# Nanobody variants against a Deinococcus TetR family regulator

The binder covers a mostly helical surface of a TetR family transcriptional regulator from Deinococcus. This surface includes a methionine and leucine patch ringed by glutamines, an aspartate with nonpolar neighbours, and a loop with an accessible backbone. The binder is a nanobody of 126 residues. All structures and binding effects described here are computed, and none has been measured.

Target sequence: MRALDQIAGSIRAGYVHSTTVLNTLIETENEGGLNAVRRVERHLDNGMQAMLQRQHPRADLVQVWLGATRAYLVSRAEQRQAV

Starting binder: QVQLQESGGGLVQAGGSLRLSCAASGRIFNILSMGWYRQAPGKEREFVATIFSDGLTYYADSVKGRFTISRDNAKNTVYLQMNSLKPEDTAVYYCAASRRIIDPDDPIVYRPKRYWGQGTQVTVSS

In silico complex, binder last:
Amino acid sequence: MRALDQIAGSIRAGYVHSTTVLNTLIETENEGGLNAVRRVERHLDNGMQAMLQRQHPRADLVQVWLGATRAYLVSRAEQRQAV
Amino acid sequence: QVQLQESGGGLVQAGGSLRLSCAASGRIFNILSMGWYRQAPGKEREFVATIFSDGLTYYADSVKGRFTISRDNAKNTVYLQMNSLKPEDTAVYYCAASRRIIDPDDPIVYRPKRYWGQGTQVTVSS
Repeated sequence: MRALDQIAGSIRAGYVHSTTVLNTLIETENEGGLNAVRRVERHLDNGMQAMLQRQHPRADLVQVWLGATRAYLVSRAEQRQAV
Repeated sequence: QVQLQESGGGLVQAGGSLRLSCAASGRIFNILSMGWYRQAPGKEREFVATIFSDGLTYYADSVKGRFTISRDNAKNTVYLQMNSLKPEDTAVYYCAASRRIIDPDDPIVYRPKRYWGQGTQVTVSS
């Protein structure tokens, strides 16, 4: 929920702060577990397709969020397996 | 800056294939994505395909299953394999790249900038 507001604000602003991305993903997991982060990933993927189709000038910012979200999920899966 | 050089365009019969190439040079650090757009006469430029630095690919619905984008990271080159070409694929095809511009006063901020090639003509005859 709140993650989508942060992402939308970033797109409207035309830039993204890397610490905002990481903190948003951590908060998302704290509130709804990794399943909530996976829902954010799916939303970003669907949004990417739509923005590219419309040639939105800020589609690349969605990629920053999507890439970070996927990296976060990979990292968290590895940490759980290693323990 | 980023310079993009397209090649591989030409004239082909409907049902045929072409492979476009786009080589990137110059300031190619922090490339976020590379992709292809096209513009037919009298139409607006439209999205065709893109590949992101993490390997994710996206395609316009009109080319899915017929076109494949790929990347050779060692050569900083992207390719568009175009199969089952139709007359409606006739257009000037443009390579585009998005690069993250680093703010020296705030290096953790992502501000992308897009660069375009000069275009290559693809003509599909019926």

Residues are numbered sequentially along each chain, without an antibody numbering scheme. At the start, the binder's CDR2 and nearby framework cover target Met48 and Leu52. CDR3 runs along target Tyr15 to Ser18 and, together with CDR1, meets target Asp60.

## 1. L56S

Binder Leu56, in CDR2, rests against target Leu66 and Arg70. Once L56S is introduced, the predicted interaction with the target strengthens.

Ser56 only grazes target Arg70, and binder Arg45 gains a hydrogen bond to target Gln55. A small polar side chain may suit the neighbourhood of a charged arginine better than leucine does. L56S is carried forward.

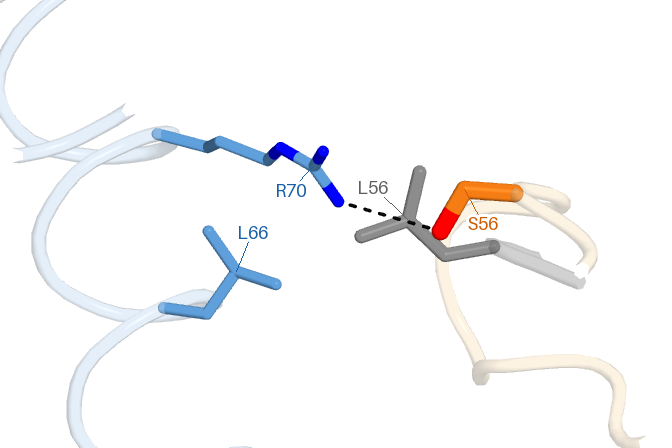
L56S is shown with the old side chain in gray, the new one in orange, and target Leu66 and Arg70 in blue. Here and below, any dashes link polar atoms that lie close in one sampled model; the discussion ignores those that don't recur across predictions.

## 2. S33Q+F52W+Y58H

Binder Ser33 has no consistent partner at this stage, while Phe52 touches target Met48 and Gln63. Binder Tyr58 hydrogen bonds to target Asp45 and lies against it, Met48, Gln49 and Leu52. Our model estimates that S33Q+F52W+Y58H greatly diminishes binding.

The mutant cannot be placed reliably on the target, so its contacts offer no explanation, and no single replacement can be blamed. All three are dropped.

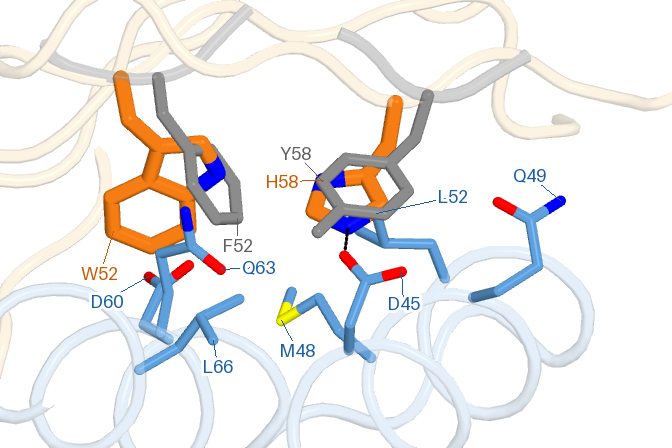
Y58H and F52W are shown with target Asp45, Met48, Gln49, Leu52, Asp60, Gln63 and Leu66.

## 3. F52Y+Y110I+P112F

Binder Phe52 sits on target Met48 and Gln63. In CDR3, Tyr110 touches target Val16 and Ser18 and pairs with the Val16 backbone, while Pro112 meets target Asp60 and Leu61. The modelled complex bearing F52Y+Y110I+P112F is likely tighter than with the best design so far.

Each position keeps those contacts. Tyr52 adds a hydrogen bond to target Asp60, and both Ile110 and Phe112 reach target Val64. Elsewhere, binder Leu32 settles against target Asp60 and binder Tyr58 leaves target Asp45. Better nonpolar coverage of Val64 and the added hydrogen bond may both help, but their shares are unresolved. All three replacements are kept.

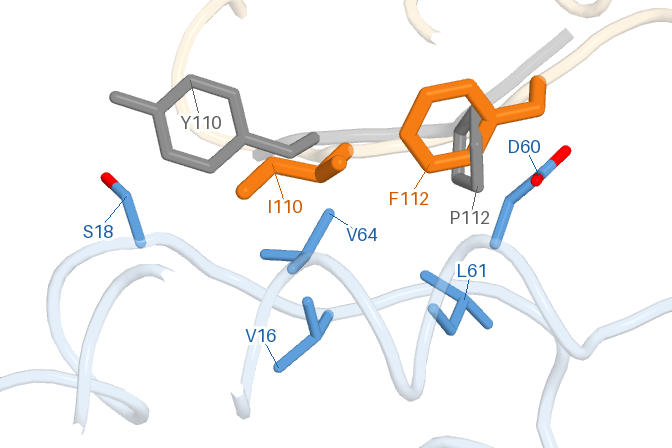
Y110I and P112F appear beside target Val16, Ser18, Asp60, Leu61 and Val64.

## 4. S33Y

Binder Ser33, in CDR1, now just brushes target Asp60. Judged against the best design so far, the S33Y mutant's predicted hold on the target is far looser.

Tyr33 makes equally little contact with Asp60. Binder Tyr52 loses its hydrogen bond to that aspartate, and binder Phe112 leaves target Leu61. The bulky ring probably disturbs its neighbours while adding little itself. Ser33 stays.

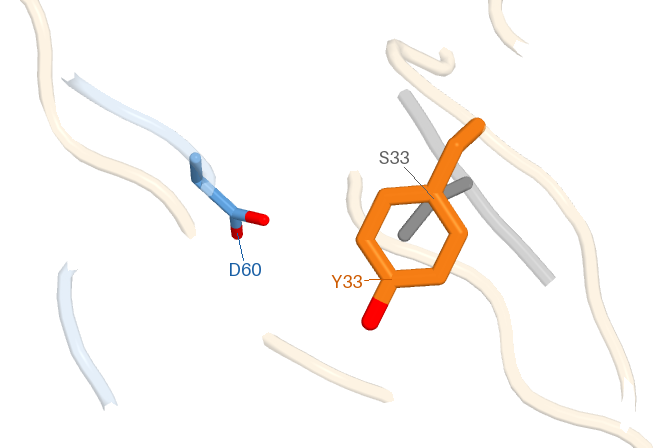
S33Y is shown next to target Asp60.

## 5. F112V

Binder Phe112 covers target Asp60, Leu61 and Val64. With F112V in place, the computed interaction remains about as strong.

Val112 retains target Asp60 and Leu61 but falls short of Val64. CDR3 also loses some packing along target Val16 to Ser18, while binder Asp54 gains a salt bridge to target Arg70. Gains and losses may cancel, and an aromatic ring appears dispensable here. The design keeps Phe112.

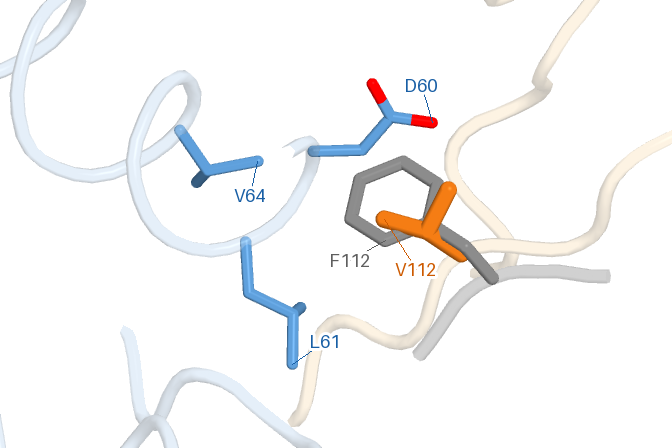
F112V is shown with target Asp60, Leu61 and Val64.

## 6. S98R

Binder Ser98, at the base of CDR3, hydrogen bonds to target Asp60. Our model estimates that S98R sharply reduces binding.

Arg98 presses against Asp60 and forms a salt bridge with it, so the contacts alone do not explain the loss. Fitting a long, charged side chain into a space suited to serine may cost more than the charge pair returns. Ser98 is retained.

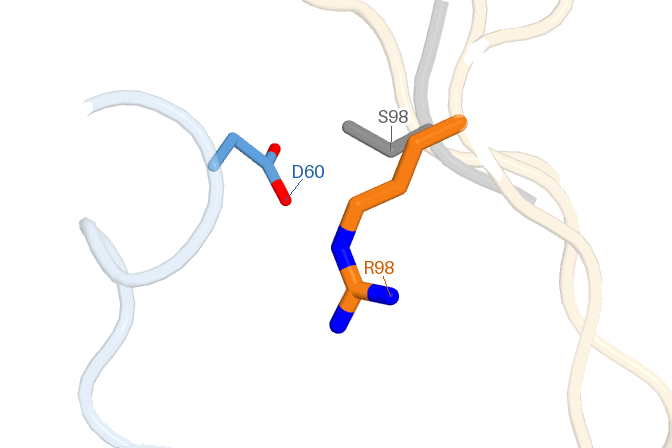
S98R appears beside target Asp60.

## 7. S98K+I110T

Binder Ser98 bonds to target Asp60, and Ile110 pairs with the backbone of target Val16 while touching Val16, Ser18 and Val64. The complex bearing S98K+I110T is predicted to be much looser than with the best design so far.

Lys98 scarcely reaches Asp60, and Thr110 only skims Val16 and Val64. The backbone bond from binder Ile108 to target Ser18 also disappears. Excess length at position 98, less nonpolar surface at 110, or both could be unseating CDR3. Neither replacement is kept.

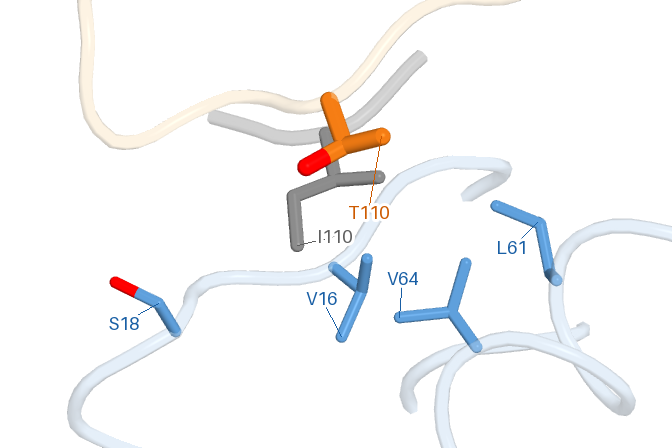
I110T is shown with target Val16, Ser18, Leu61 and Val64.

## 8. L32I+S98E

Binder Leu32 leans on target Asp60, the hydrogen bond partner of binder Ser98. Compared with the best design so far, the L32I+S98E mutant has a far weaker modelled hold on the target.

Ile32 preserves its contact, but Glu98 puts a negative charge beside Asp60 in place of the hydrogen bond. Repulsion and added length are plausible causes, although the two replacements are not tested separately. Both are discarded.

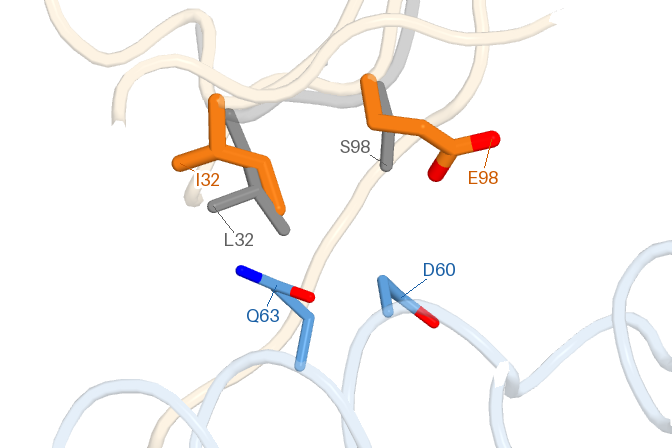
L32I and S98E are shown near target Asp60 and Gln63.

## 9. Y58I

Binder Tyr58, in CDR2, lies across target Met48 and Leu52. Once Y58I is introduced, the predicted interaction weakens greatly.

Ile58 touches the same pair, but its neighbours suffer. Binder Thr50 loses target Leu52, and binder Tyr52 loses both target Met48 and its bond to Asp60. The tyrosine side chain seems to organize this patch in a way that a branched aliphatic one cannot. Tyr58 stays.

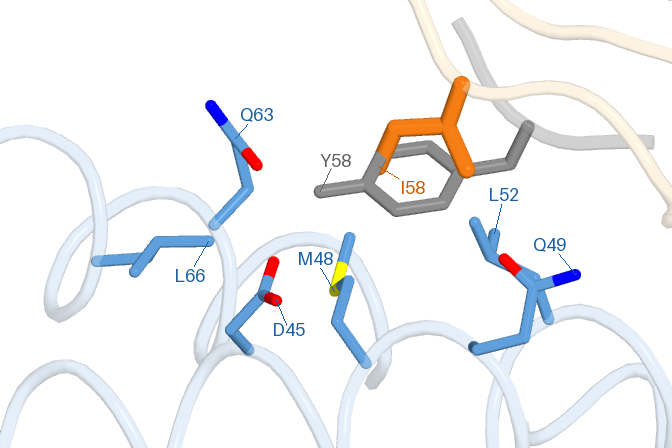
Y58I is shown among target Asp45, Met48, Gln49, Leu52, Gln63 and Leu66.

## 10. I108T

Binder Ile108, in CDR3, rests on target His17 and shares a backbone hydrogen bond with target Ser18. Our model estimates that I108T boosts binding.

Thr108 keeps the backbone bond and gives up the His17 contact, so no added contact accounts for the gain. Threonine may preserve the extended backbone that beta-branched residues favor while better suiting polar surroundings. I108T is carried forward.

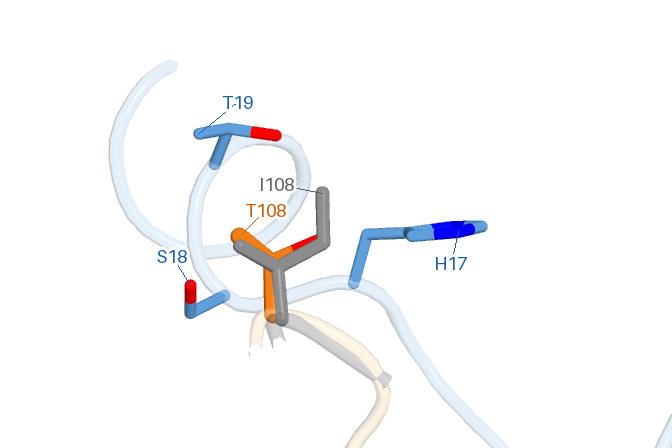
I108T appears alongside target His17, Ser18 and Thr19.

## 11. Y58D

Binder Tyr58 still covers target Met48 and Leu52. The computed complex bearing Y58D is likely far looser than with the best design so far.

Asp58 reaches only Leu52, and binder Leu32 and Tyr52 lose their respective packing and hydrogen bond with target Asp60. A short carboxylate is presumably a poor cover for this nonpolar patch and, like isoleucine, cannot support its neighbours as tyrosine does. Y58D is dropped.

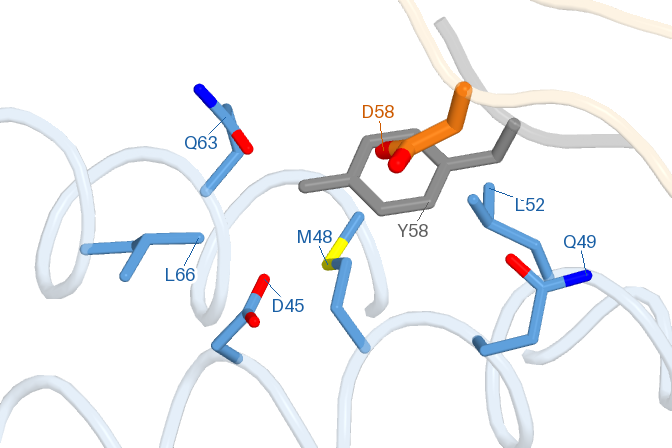
Y58D is shown among target Asp45, Met48, Gln49, Leu52, Gln63 and Leu66.

## 12. Y58W+I110T

Binder Tyr58 contacts target Met48 and Leu52, while Ile110 contacts target Val16, Ser18 and Val64. Judged against the best design so far, the Y58W+I110T mutant's expected hold is looser.

Trp58 spreads further, adding target Asp45, Gln49 and Leu66. Thr110 keeps the backbone bond to target Val16 but none of isoleucine's packing. That loss may outweigh the wider aromatic contact, though tryptophan could carry its own cost. Neither replacement is adopted.

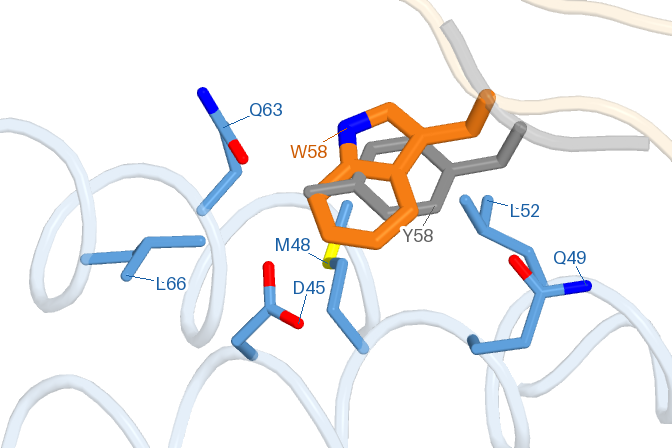
Y58W is shown with target Asp45, Met48, Gln49, Leu52, Gln63 and Leu66.

## 13. Y52K+F112W

Binder Tyr52 touches target Met48 and Gln63 and bonds to Asp60, while Phe112 lies on target Asp60, Leu61 and Val64. With Y52K+F112W introduced, the predicted interaction weakens severely.

No dependable bound arrangement emerges, leaving no contacts to interpret. Removing the ring at position 52 or overfilling position 112 could be responsible. Both replacements are set aside.

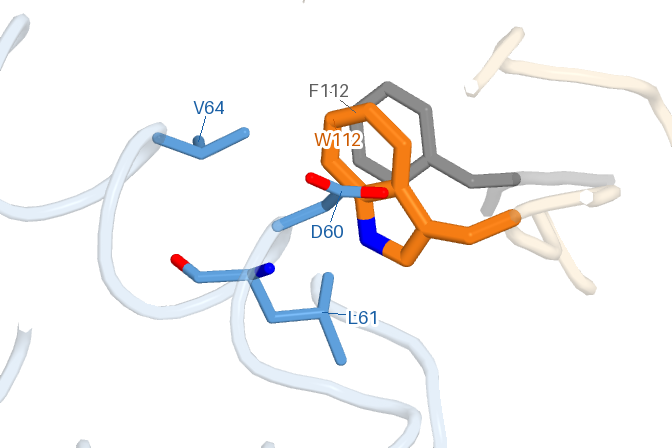
F112W is shown with target Asp60, Leu61 and Val64, with the mutant laid onto the earlier design's pose.

## 14. L32F+V109L

Binder Leu32 touches target Asp60, and binder Val109 sits against target Tyr15 and His17. Our model estimates that L32F+V109L improves binding.

Phe32 extends across target Asp60, Gln63 and Val64, while Leu109 keeps valine's partners. Binder Tyr58 gains a hydrogen bond to target Gln63, although binder Asp54 loses its bond there and Tyr52 loses its bond to target Asp60. The larger nonpolar side chains probably fill the interface better, but neither can be credited alone. Both are carried forward.

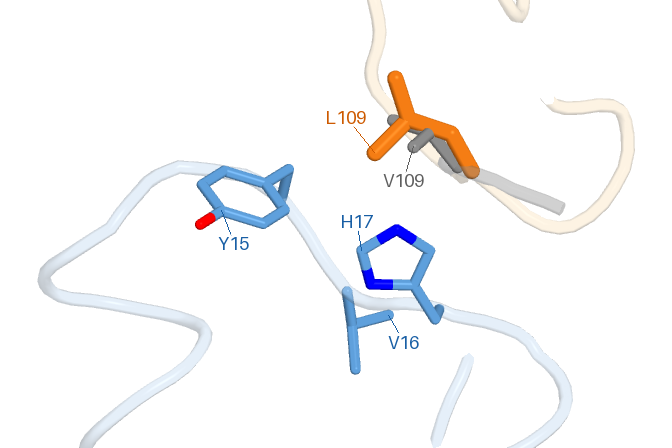
V109L appears beside target Tyr15, Val16 and His17.

## 15. S56T+F112R

Binder Ser56 lightly touches target Gln63, and Phe112 covers target Asp60, Leu61 and Val64. The complex bearing S56T+F112R is expected to be far looser than with the best design so far.

The binder adopts a different placement, with Thr56 grazing target Gly32 and Arg39, and Arg112 grazing target Ala82. Arginine may be poorly tolerated against nonpolar target Leu61 and Val64, despite the nearby aspartate, though its effect is not isolated. Neither replacement is kept.

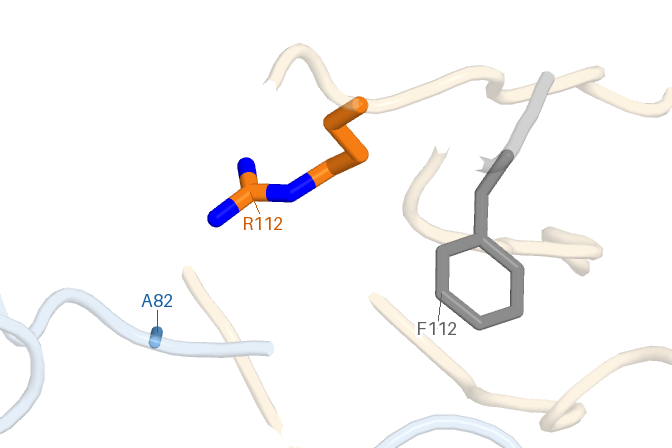
F112R is shown near target Ala82, with the old binder laid onto the new pose.

## 16. D105S

Binder Asp105, in CDR3, has no lasting contact with the target. Against the best design so far, the D105S mutant's predicted hold is neither appreciably firmer nor looser.

Ser105 also stays clear of the target, which probably explains the indifference, although binder Thr50 regains contact with target Leu52. Asp105 is retained.

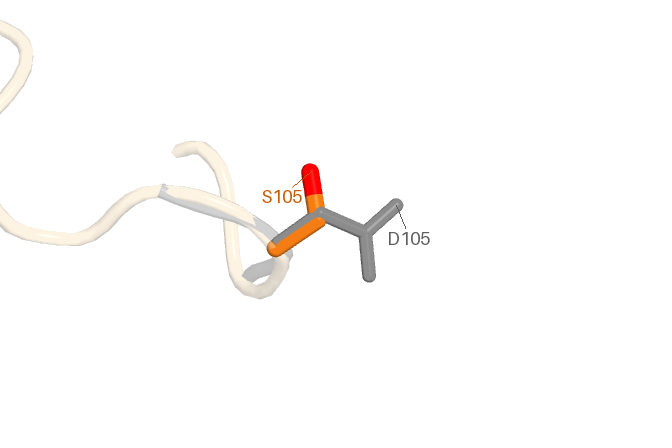
D105S is shown with no target residue close enough to be drawn.

## The resulting design and the target's preferences

The best design overall carries L32F+F52Y+L56S+I108T+V109L+Y110I+P112F. It is predicted to bind far better than the start, with a confidently modelled interface.

Final sequence: QVQLQESGGGLVQAGGSLRLSCAASGRIFNIFSMGWYRQAPGKEREFVATIYSDGSTYYADSVKGRFTISRDNAKNTVYLQMNSLKPEDTAVYYCAASRRIIDPDDPTLIRFKRYWGQGTQVTVSS

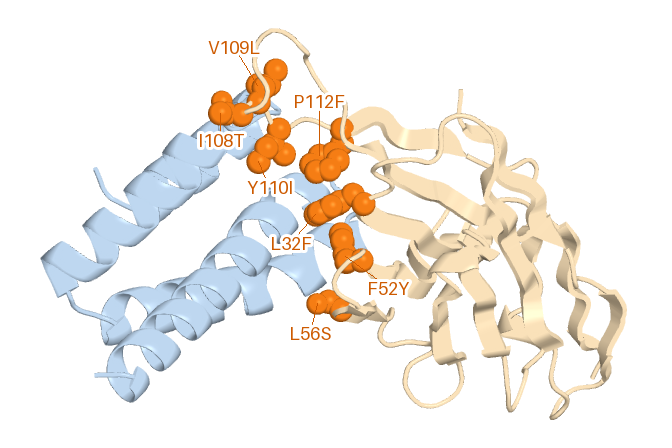
The whole final complex is shown with the target in pale blue, the binder in pale orange, and side chains that differ from the start as orange spheres.

Around target Asp60, the predictions favor small polar side chains at binder positions 33 and 98, with Ser98 supplying a hydrogen bond. Nonpolar binder Phe32, Ile110 and Phe112 cover nearby target Val64, though valine serves about as well at 112. On target Met48 and Leu52, they favor aromatic coverage from binder Phe47, Tyr52 and especially Tyr58. Framework Tyr37 and Arg45 meet target Gln55 alongside.

Along target Tyr15 to Thr19, the favored CDR3 pairs its backbone with the target's through Thr108 and Ile110. Binder Leu109 supplies a nonpolar side chain against target Tyr15 and His17, and binder Asp106 hydrogen bonds to that histidine.

In the binder, the predictions argue against bulk at 33, long charged residues of either sign at 98, and isoleucine or aspartate at 58, and they prefer serine to leucine at 56. Lysine at 52, threonine at 110, and arginine or tryptophan at 112 are also suspect, although each appears only in combination with another replacement.